# Mutating a nanobody against a bacterial HicB-like antitoxin

The target is a bacterial protein described as "HicB-like antitoxin of toxin-antitoxin system domain-containing protein".

Target sequence: MKHYYALFKKTDEAVEVEFPDLQGCLTFGNDWEEALENAEDALAAWLANAEPEFIKEPSKHRDLEHLSSGELVPILVDENIMTSYRKLKRFNVIFPAEVLKQIDKFRKKKGLKRSTFLQKAAEEYLQQHDAGT

Starting nanobody, numbered sequentially along the chain: QVQLQESGGGLVQAGGSLRLSCAASAATISNYVMGWYRQAPGKERAAAAAAGTGGATWAADSVKGRFTISRDNAKNTVYLQMNSLKPEDTAVYYCAARPYLTFDWDYWGQGTQVTVSS

The two are predicted to dock like this:
């Protein structure tokens, strides 16, 4: 799993988050949990829109320990979030009615949109059955 | 050293709107995290909103949905749009700046008074 360290600084009313390796990648939260969620989103968005030659490789914890202004927290790169920031394409699909009923029952229980369910299912299938070239 | 000057404060009726401006000089704001703080009578100074160098913004729960911070790096200016104002928003509003990764708000404006009447 690829990750970048972020500096987290809690203040009286906010948690501020900045990525030492990625200039301009920063966010905030009202508490620690919100800041963690926003950090994952901000990292994915930054990477999805960055030109490859400007993407610095992640520093190791040891190389960042001199930054004493906050706490170092590893933030995972989430490819699903990165995909949401890239251009999306619309296409039509046809499903057997009973299968679609099962999909809708499952996805509604999980709080997922139909498109999100299908995207995740397709990605999992590709990963498990990815043919060598 | 960046120097900050607020403007746009004044008296407004509850439910009204006001836009504060913070003009920066002596340095560009492009490398600074910018913020708005406020100090109500008898209270400690508290953060109201912040804007990062890359477009991320934050607002305190007490003003979320009503206050919007924005920045215009070309004009070297930061704004605070304040909507649906309440008497509790009465305070001196300060513009502040800090460099990336430092988290220490070392640069402050003089403040501008906002008074919200009931």
């Amino acid at each position: 799993m690829k990750h970048y360290y972020a500096l987290f600084k809690k203040t009286d009313e906010a948690v501020e988050v900045e990525f030492p390796d990625l200039q301009g990648c920063l966010t905030f939260g009202n508490d620690w949990e919100e800041a963690l969620e926003n950090a994952e989103d901000a990292l994915a968005a930054w990477l999805a829109n960055a030109e490859p030659e400007f993407i610095k490789e992640p520093s190791k914890h040891r190389d960042l320990e001199h930054l004493s202004s906050g706490e170092l927290v590893p933030i995972l790169v989430d490819e699903n979030i990165m995909t949401s920031y890239r251009k999306l394409k619309r296409f039509n699909v046809i499903f057997p009615a009973e299968v679609l009923k099962q999909i809708d029952k499952f996805r509604k229980k999980k709080g997922l949109k139909r498109s999100t369910f299908l995207q995740k299912a397709a990605e999992e299938y590709l990963q498990q059955h990815d043919a060598g070239t | 050293q960046v120097q900050l000057q607020e403007s746009g404060g004044g008296l407004v009726q509850a439910g009204g709107s006001l836009r504060l401006s913070c003009a920066a000089s002596a340095a560009t704001i492009s490398n600074y995290v910018m913020g708005w703080y406020r100090q109500a009578p008898g209270k400690e100074r508290a953060a109201a909103a912040a804007a990062g160098t890359g477009g991320a913004t934050w607002a305190a729960d007490s003003v979320k949905g009503r206050f919007t911070i924005s920045r215009d790096n070309a004009k070297n200016t930061v704004y605070l749009q304040m909507n649906s104002l309440k008497p509790e928003d009465t305070a001196v509003y300060y513009c502040a700046a800090r460099p990336y990764l430092t988290f220490d708000w070392d640069y402050w404006g003089q403040g501008t008074q906002v008074t919200v009447s009931s």

All structures and binding effects here are computed estimates, which only experiments could confirm.

## 1. A56Y

Q: With A56Y in CDR2, is binding to the target tightened or loosened?

A: Seemingly neither, in the prediction. The alanine rests on target L26, while the larger tyrosine reaches target G24 and W46. Elsewhere, binder W105 gains a hydrogen bond and binder W58 loses one, so gains and losses may cancel. The starting design remains the template, meaning the best design so far.

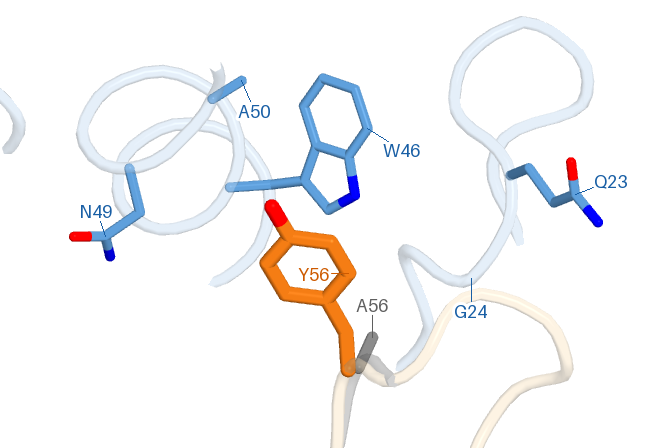
A56Y near target G24 and W46, with the old side chain in gray, the new one in orange and target residues in blue. In every panel, a dashed line is a polar contact in that particular model; the text goes by what most predictions agree on, which may be fewer bonds.

## 2. Y100S

Q: True or false: Y100S in CDR3 would cost the binder some of its binding.

A: False; it is predicted to gain binding. The tyrosine lies against target E18 and L26 and hydrogen bonds to the backbone of target F19, L22 and C25. Serine only grazes E18, although binder A47 picks up target E13. The contacts don't explain the gain, but the bulky ring may be an awkward fit. Y100S joins the template.

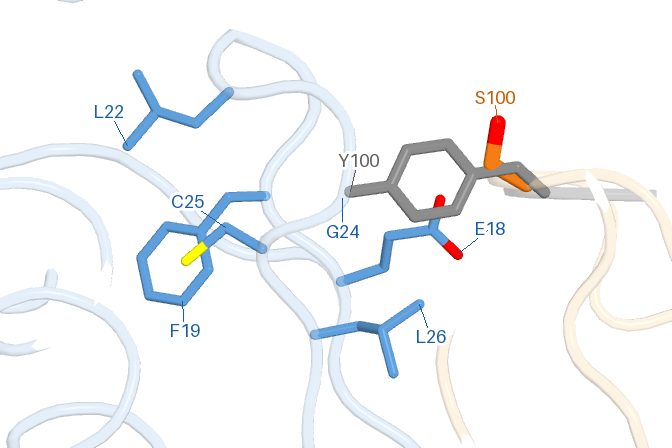
Y100S with target E18, F19, L22, C25 and L26.

## 3. T57W

Q: Briefly: T57W in CDR2 and binding?

A: It improves predicted binding. The threonine brushes target F28, and the tryptophan makes no lasting contact at all. The binder shifts, however: its V33 meets target L26, its A47 settles on F28, and its R45 forms a salt bridge with target E13, while a few other contacts lapse. The benefit is probably indirect, and T57W is carried forward.

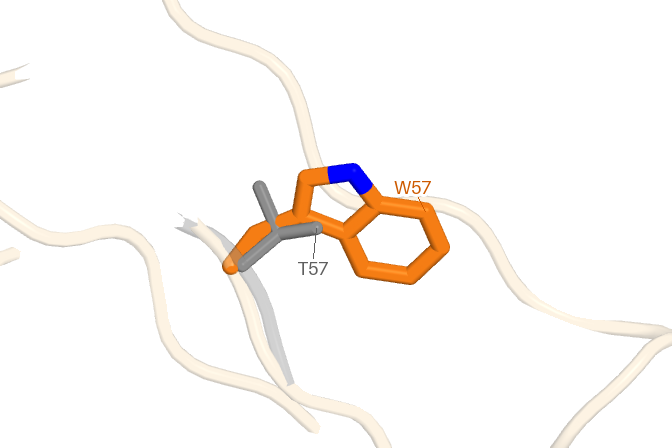
T57W, with the old binder overlaid on the new pose.

## 4. G52H

Q: Does the CDR2 mutant G52H lose affinity for the target?

A: Yes, predicted affinity falls sharply. Glycine lightly touches target G24 and L26, whereas histidine presses against both and against Q23. Meanwhile, the R45 salt bridge disappears, and binder A47 and A50 leave target F28. A ring in this spot may wedge the surfaces apart.

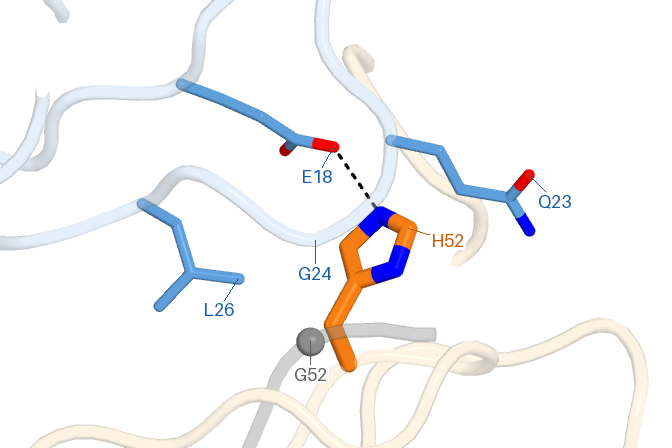
G52H with target Q23, G24 and L26.

## 5. L101G

Q: With L101G in CDR3, is binding tightened or loosened?

A: Greatly loosened, by the look of the prediction. The leucine nestles against target L7, E18 and P20, and its backbone hydrogen bonds to target E18 and S69. The glycine mutant cannot be placed reliably on the target. Removing the side chain probably sacrifices a hydrophobic anchor and leaves the loop floppier.

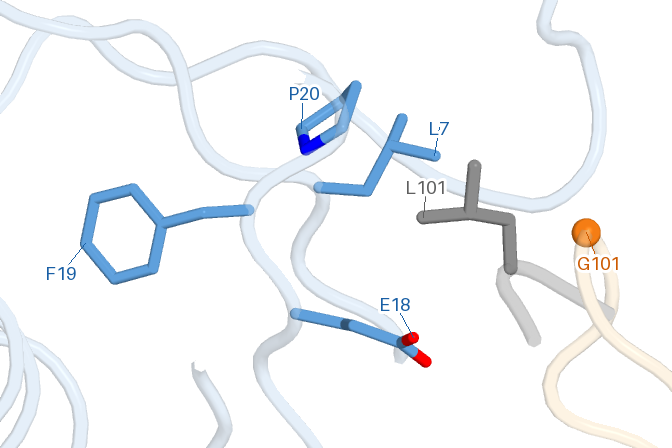
L101G overlaid on the template's pose, with target L7, E18 and P20.

## 6. S100N

Q: True or false: S100N in CDR3 would cost the binder some of its binding.

A: True, much of the predicted binding is lost. In the current template, the serine hydrogen bonds to target E18. Asparagine sits against E18 without that bond, and the R45 salt bridge goes too. The longer amide is also a hydrogen bond donor, but apparently has the wrong geometry here.

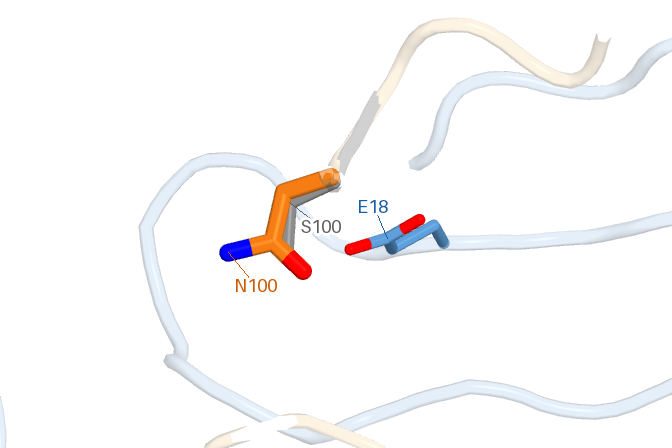
S100N beside target E18.

## 7. W58S and F103Y

Q: Briefly: W58S in CDR2 plus F103Y in CDR3, and binding?

A: Together they severely impair predicted binding. Binder W58 lies on target T27 and F28 and hydrogen bonds to both. Binder F103 spreads across target L7, K9, E16, E18 and S69. With both changed, no dependable pose emerges. Serine removes a broad packing surface and tyrosine adds a hydroxyl to a close fit, so either could be responsible.

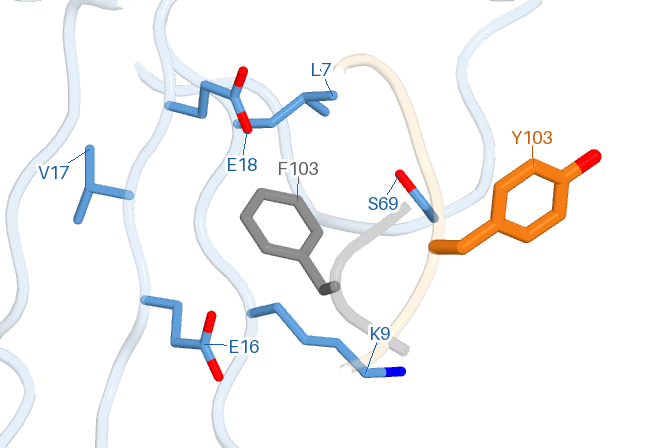
F103Y overlaid on the template's pose, with target L7, K9, E16, E18 and S69.

## 8. R98L

Q: Does the CDR3 mutant R98L lose affinity?

A: Yes, the modelled loss is large. The arginine forms salt bridges with target E16 and E18, two acidic residues on one strand. Leucine cannot pair with either, which probably explains why this mutant has no convincing placement.

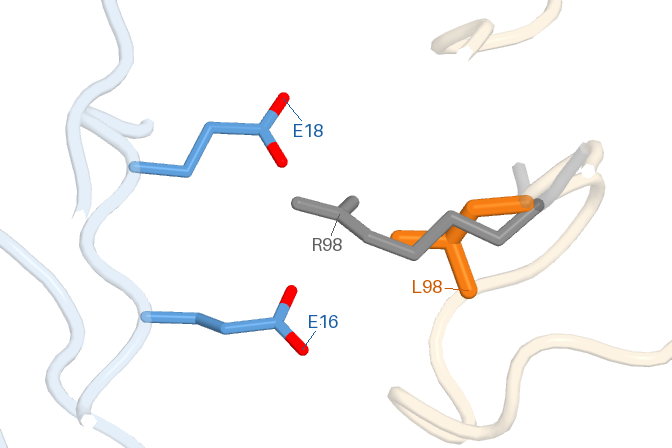
R98L overlaid on the template's pose, with target E16 and E18.

## 9. A51V

Q: With A51V in CDR2, is binding tightened or loosened?

A: Loosened, according to the prediction. Alanine and valine both just skim target L26, but the mutant loses the R45 salt bridge and the contact of binder A47 with target F28. Valine's branching close to the backbone may nudge the loop, though the local contacts offer no explanation.

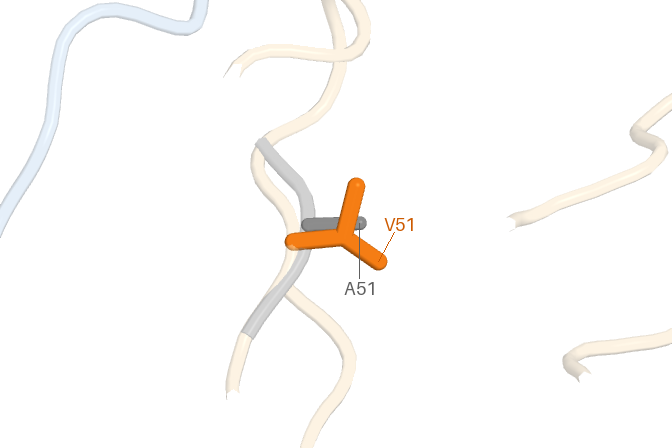
A51V in the nanobody.

## 10. L101S

Q: True or false: L101S in CDR3 would cost the binder some of its binding.

A: True, predicted binding drops steeply. As with glycine, the model finds no trustworthy pose. Serine is less flexible than glycine and could in principle keep the backbone hydrogen bonds, so the likely missing ingredient is leucine's nonpolar bulk against target L7 and P20.

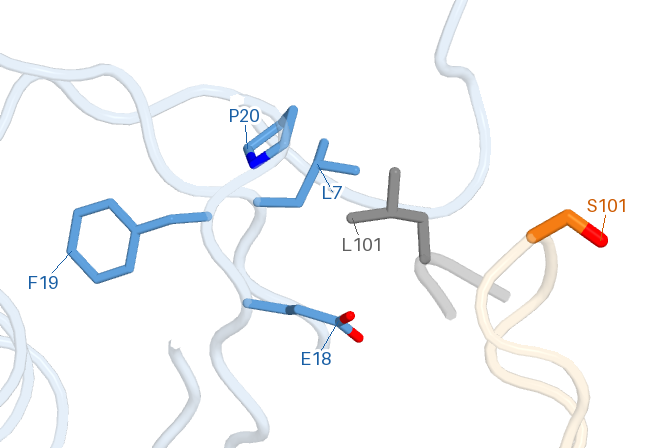
L101S overlaid on the template's pose, with target L7, E18 and P20.

## 11. T53P and T102V

Q: Briefly: T53P in CDR2 plus T102V in CDR3, and binding?

A: The pair is predicted to impair it badly. The light touch of binder position 53 moves from target Q23 and G24 to G24 and L26, and position 102 loses its faint contact with target S69. Binder L101 also slips off target L7, and binder W105 stops packing against target E16. Proline's rigidity or the hydroxyl lost at 102 could disturb the loops, but their effects cannot be separated.

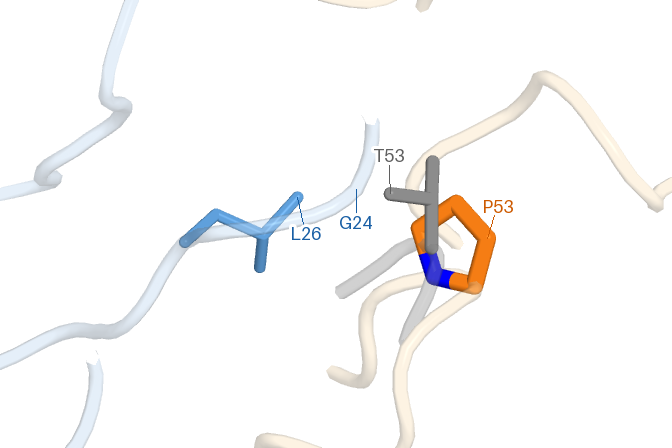
T53P near target G24 and L26, with the old binder overlaid on the new pose.

## 12. S100D

Q: Does the CDR3 mutant S100D lose affinity?

A: Yes, it is expected to bind more weakly. Serine's hydrogen bond to target E18 gives way to two negative charges close together. Repulsion is a plausible cause, but neutral asparagine fares even worse, so size and geometry probably matter too.

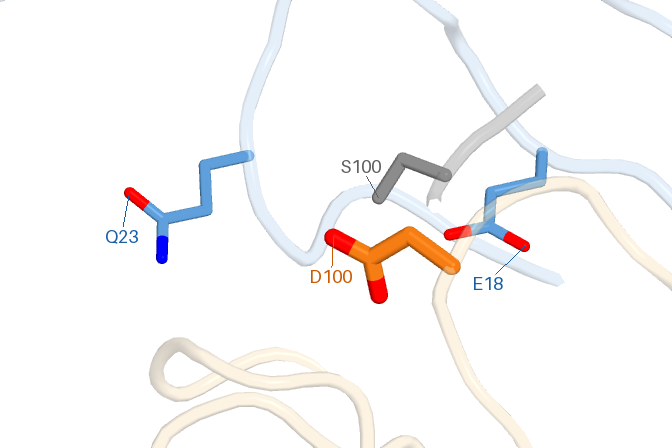
S100D with target E18 and Q23.

## 13. R98S

Q: With R98S in CDR3, is binding tightened or loosened?

A: Much loosened, in the model. The salt bridges to target E16 and E18 vanish, serine finds no stable partner, and the binder adopts a different pose. A small polar residue fails as the hydrophobic leucine does, suggesting that this position needs arginine's reach and positive charge.

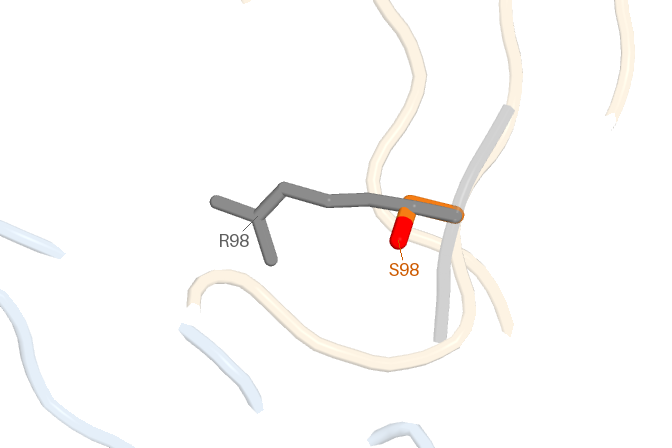
R98S, with the old binder overlaid on the new pose.

## 14. A56Y and W58V

Q: True or false: A56Y plus W58V, both in CDR2, would cost the binder some of its binding.

A: False; predicted binding improves. Binder A56 only grazes target G24, C25 and W46 in this template, while tyrosine sits against A42 and W46 on a target helix. Valine gives up the hydrogen bonds of binder W58 but still covers target T27 and F28, and binder A60 now reaches F28 too.

The smaller valine may let these nonpolar surfaces settle together. However, A56Y was tried alone only on the starting design and W58V never alone, so the credit belongs to the pair. Both join the template.

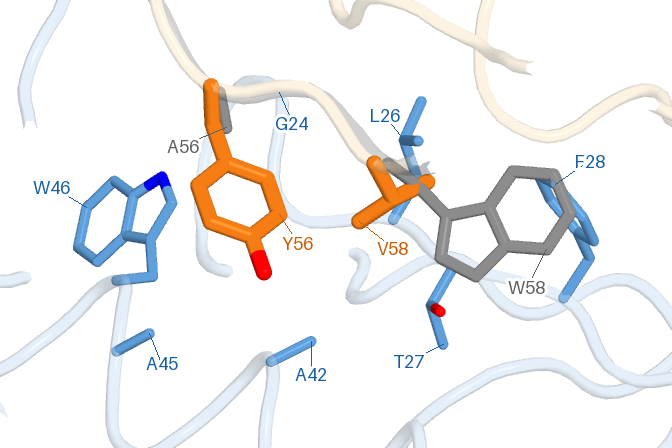
A56Y and W58V with target T27, F28, A42 and W46, the old binder overlaid on the new pose.

## 15. G52S and L101I

Q: Briefly: G52S in CDR2 plus L101I in CDR3, and binding?

A: Predicted binding is heavily impaired, and the pose becomes uncertain. Serine adds a side chain where glycine skims target G24 and L26. Isoleucine stays hydrophobic but branches differently from the leucine that fits target L7, E18 and P20. Both positions have already proved sensitive, so either mutation could be the cause.

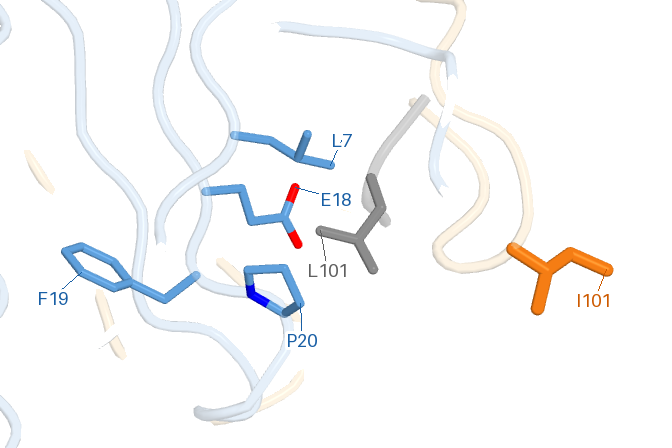
L101I overlaid on the template's pose, with target L7, E18 and P20.

## 16. A51Y

Q: Does the CDR2 mutant A51Y lose affinity?

A: No, predicted affinity is roughly preserved. Tyrosine, like alanine, makes only glancing contact with target L26, though binder T53 loses a hydrogen bond to target Q23. Size alone is therefore unlikely to explain the setback with valine, although that was on an earlier template. The template keeps its alanine.

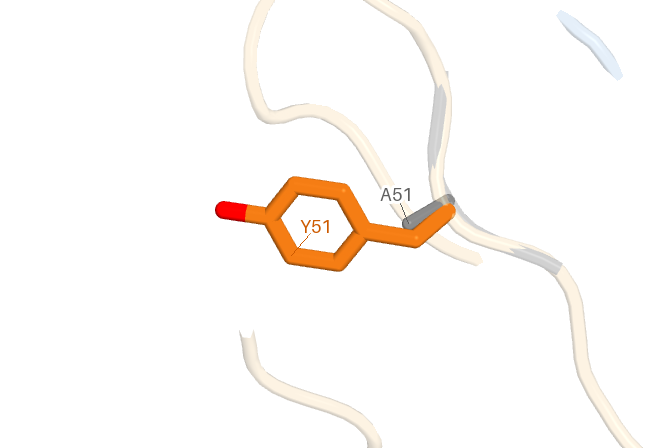
A51Y in the nanobody.

## 17. T102S

Q: With T102S in CDR3, is binding tightened or loosened?

A: Apparently neither, as modelled. Both side chains carry a hydroxyl and only brush target S69, so threonine's extra methyl group seems to contribute little. The template is unchanged.

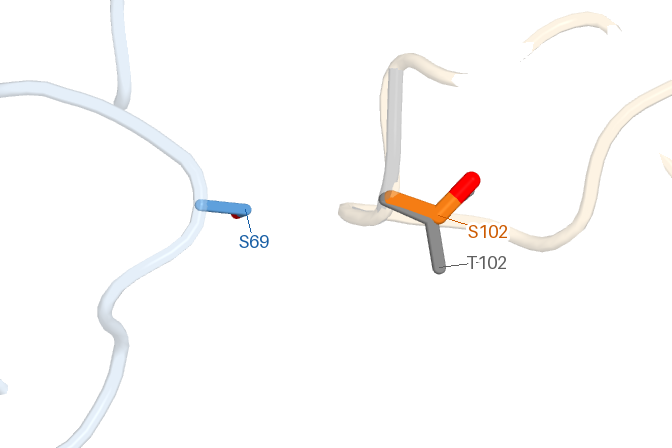
T102S beside target S69.

## What this target wants from a binder

The best design is mutant 14, which carries Y100S, T57W, A56Y and W58V. Its interface is modelled with confidence, and it is predicted to bind far better than the starting nanobody.

Final sequence: QVQLQESGGGLVQAGGSLRLSCAASAATISNYVMGWYRQAPGKERAAAAAAGTGGYWVAADSVKGRFTISRDNAKNTVYLQMNSLKPEDTAVYYCAARPSLTFDWDYWGQGTQVTVSS

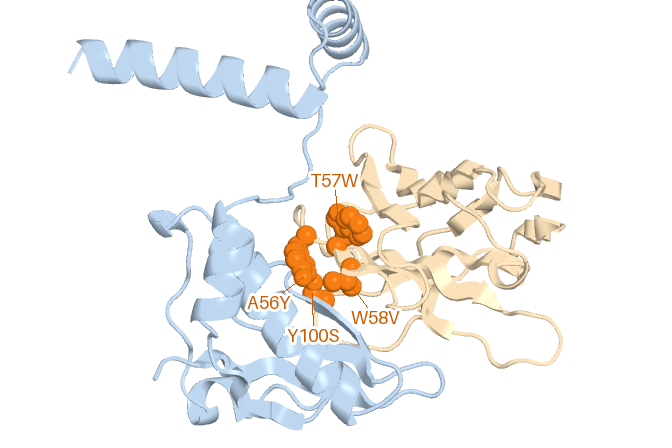
The final complex, with the target in pale blue, the binder in pale orange and the side chains that differ from the start as orange spheres.

The predictions favor a CDR3 that complements the target's acidic strand. Binder position 98 wants a long, positive arginine to bridge target E16 and E18, and position 100 does best with a small serine that hydrogen bonds to E18. Position 101 wants leucine against target L7 and P20. Binder F103 covers the neighboring strand surface, although it was never changed alone.

They also favor nonpolar packing around target F28, supplied by binder A47, A50, V58 and A60, paired with an aromatic residue at 56 against target A42 and W46. Tryptophan at 57 appears to help indirectly. The salt bridge from binder R45 to target E13 looks worth preserving, since several weaker mutants lose it.

The predictions argue against leucine or serine at binder position 98, tyrosine, asparagine or aspartate at 100, and very small residues at 101. They also disfavor valine at 51 and histidine in place of the glycine at 52, where extra local contact comes with losses elsewhere in the interface.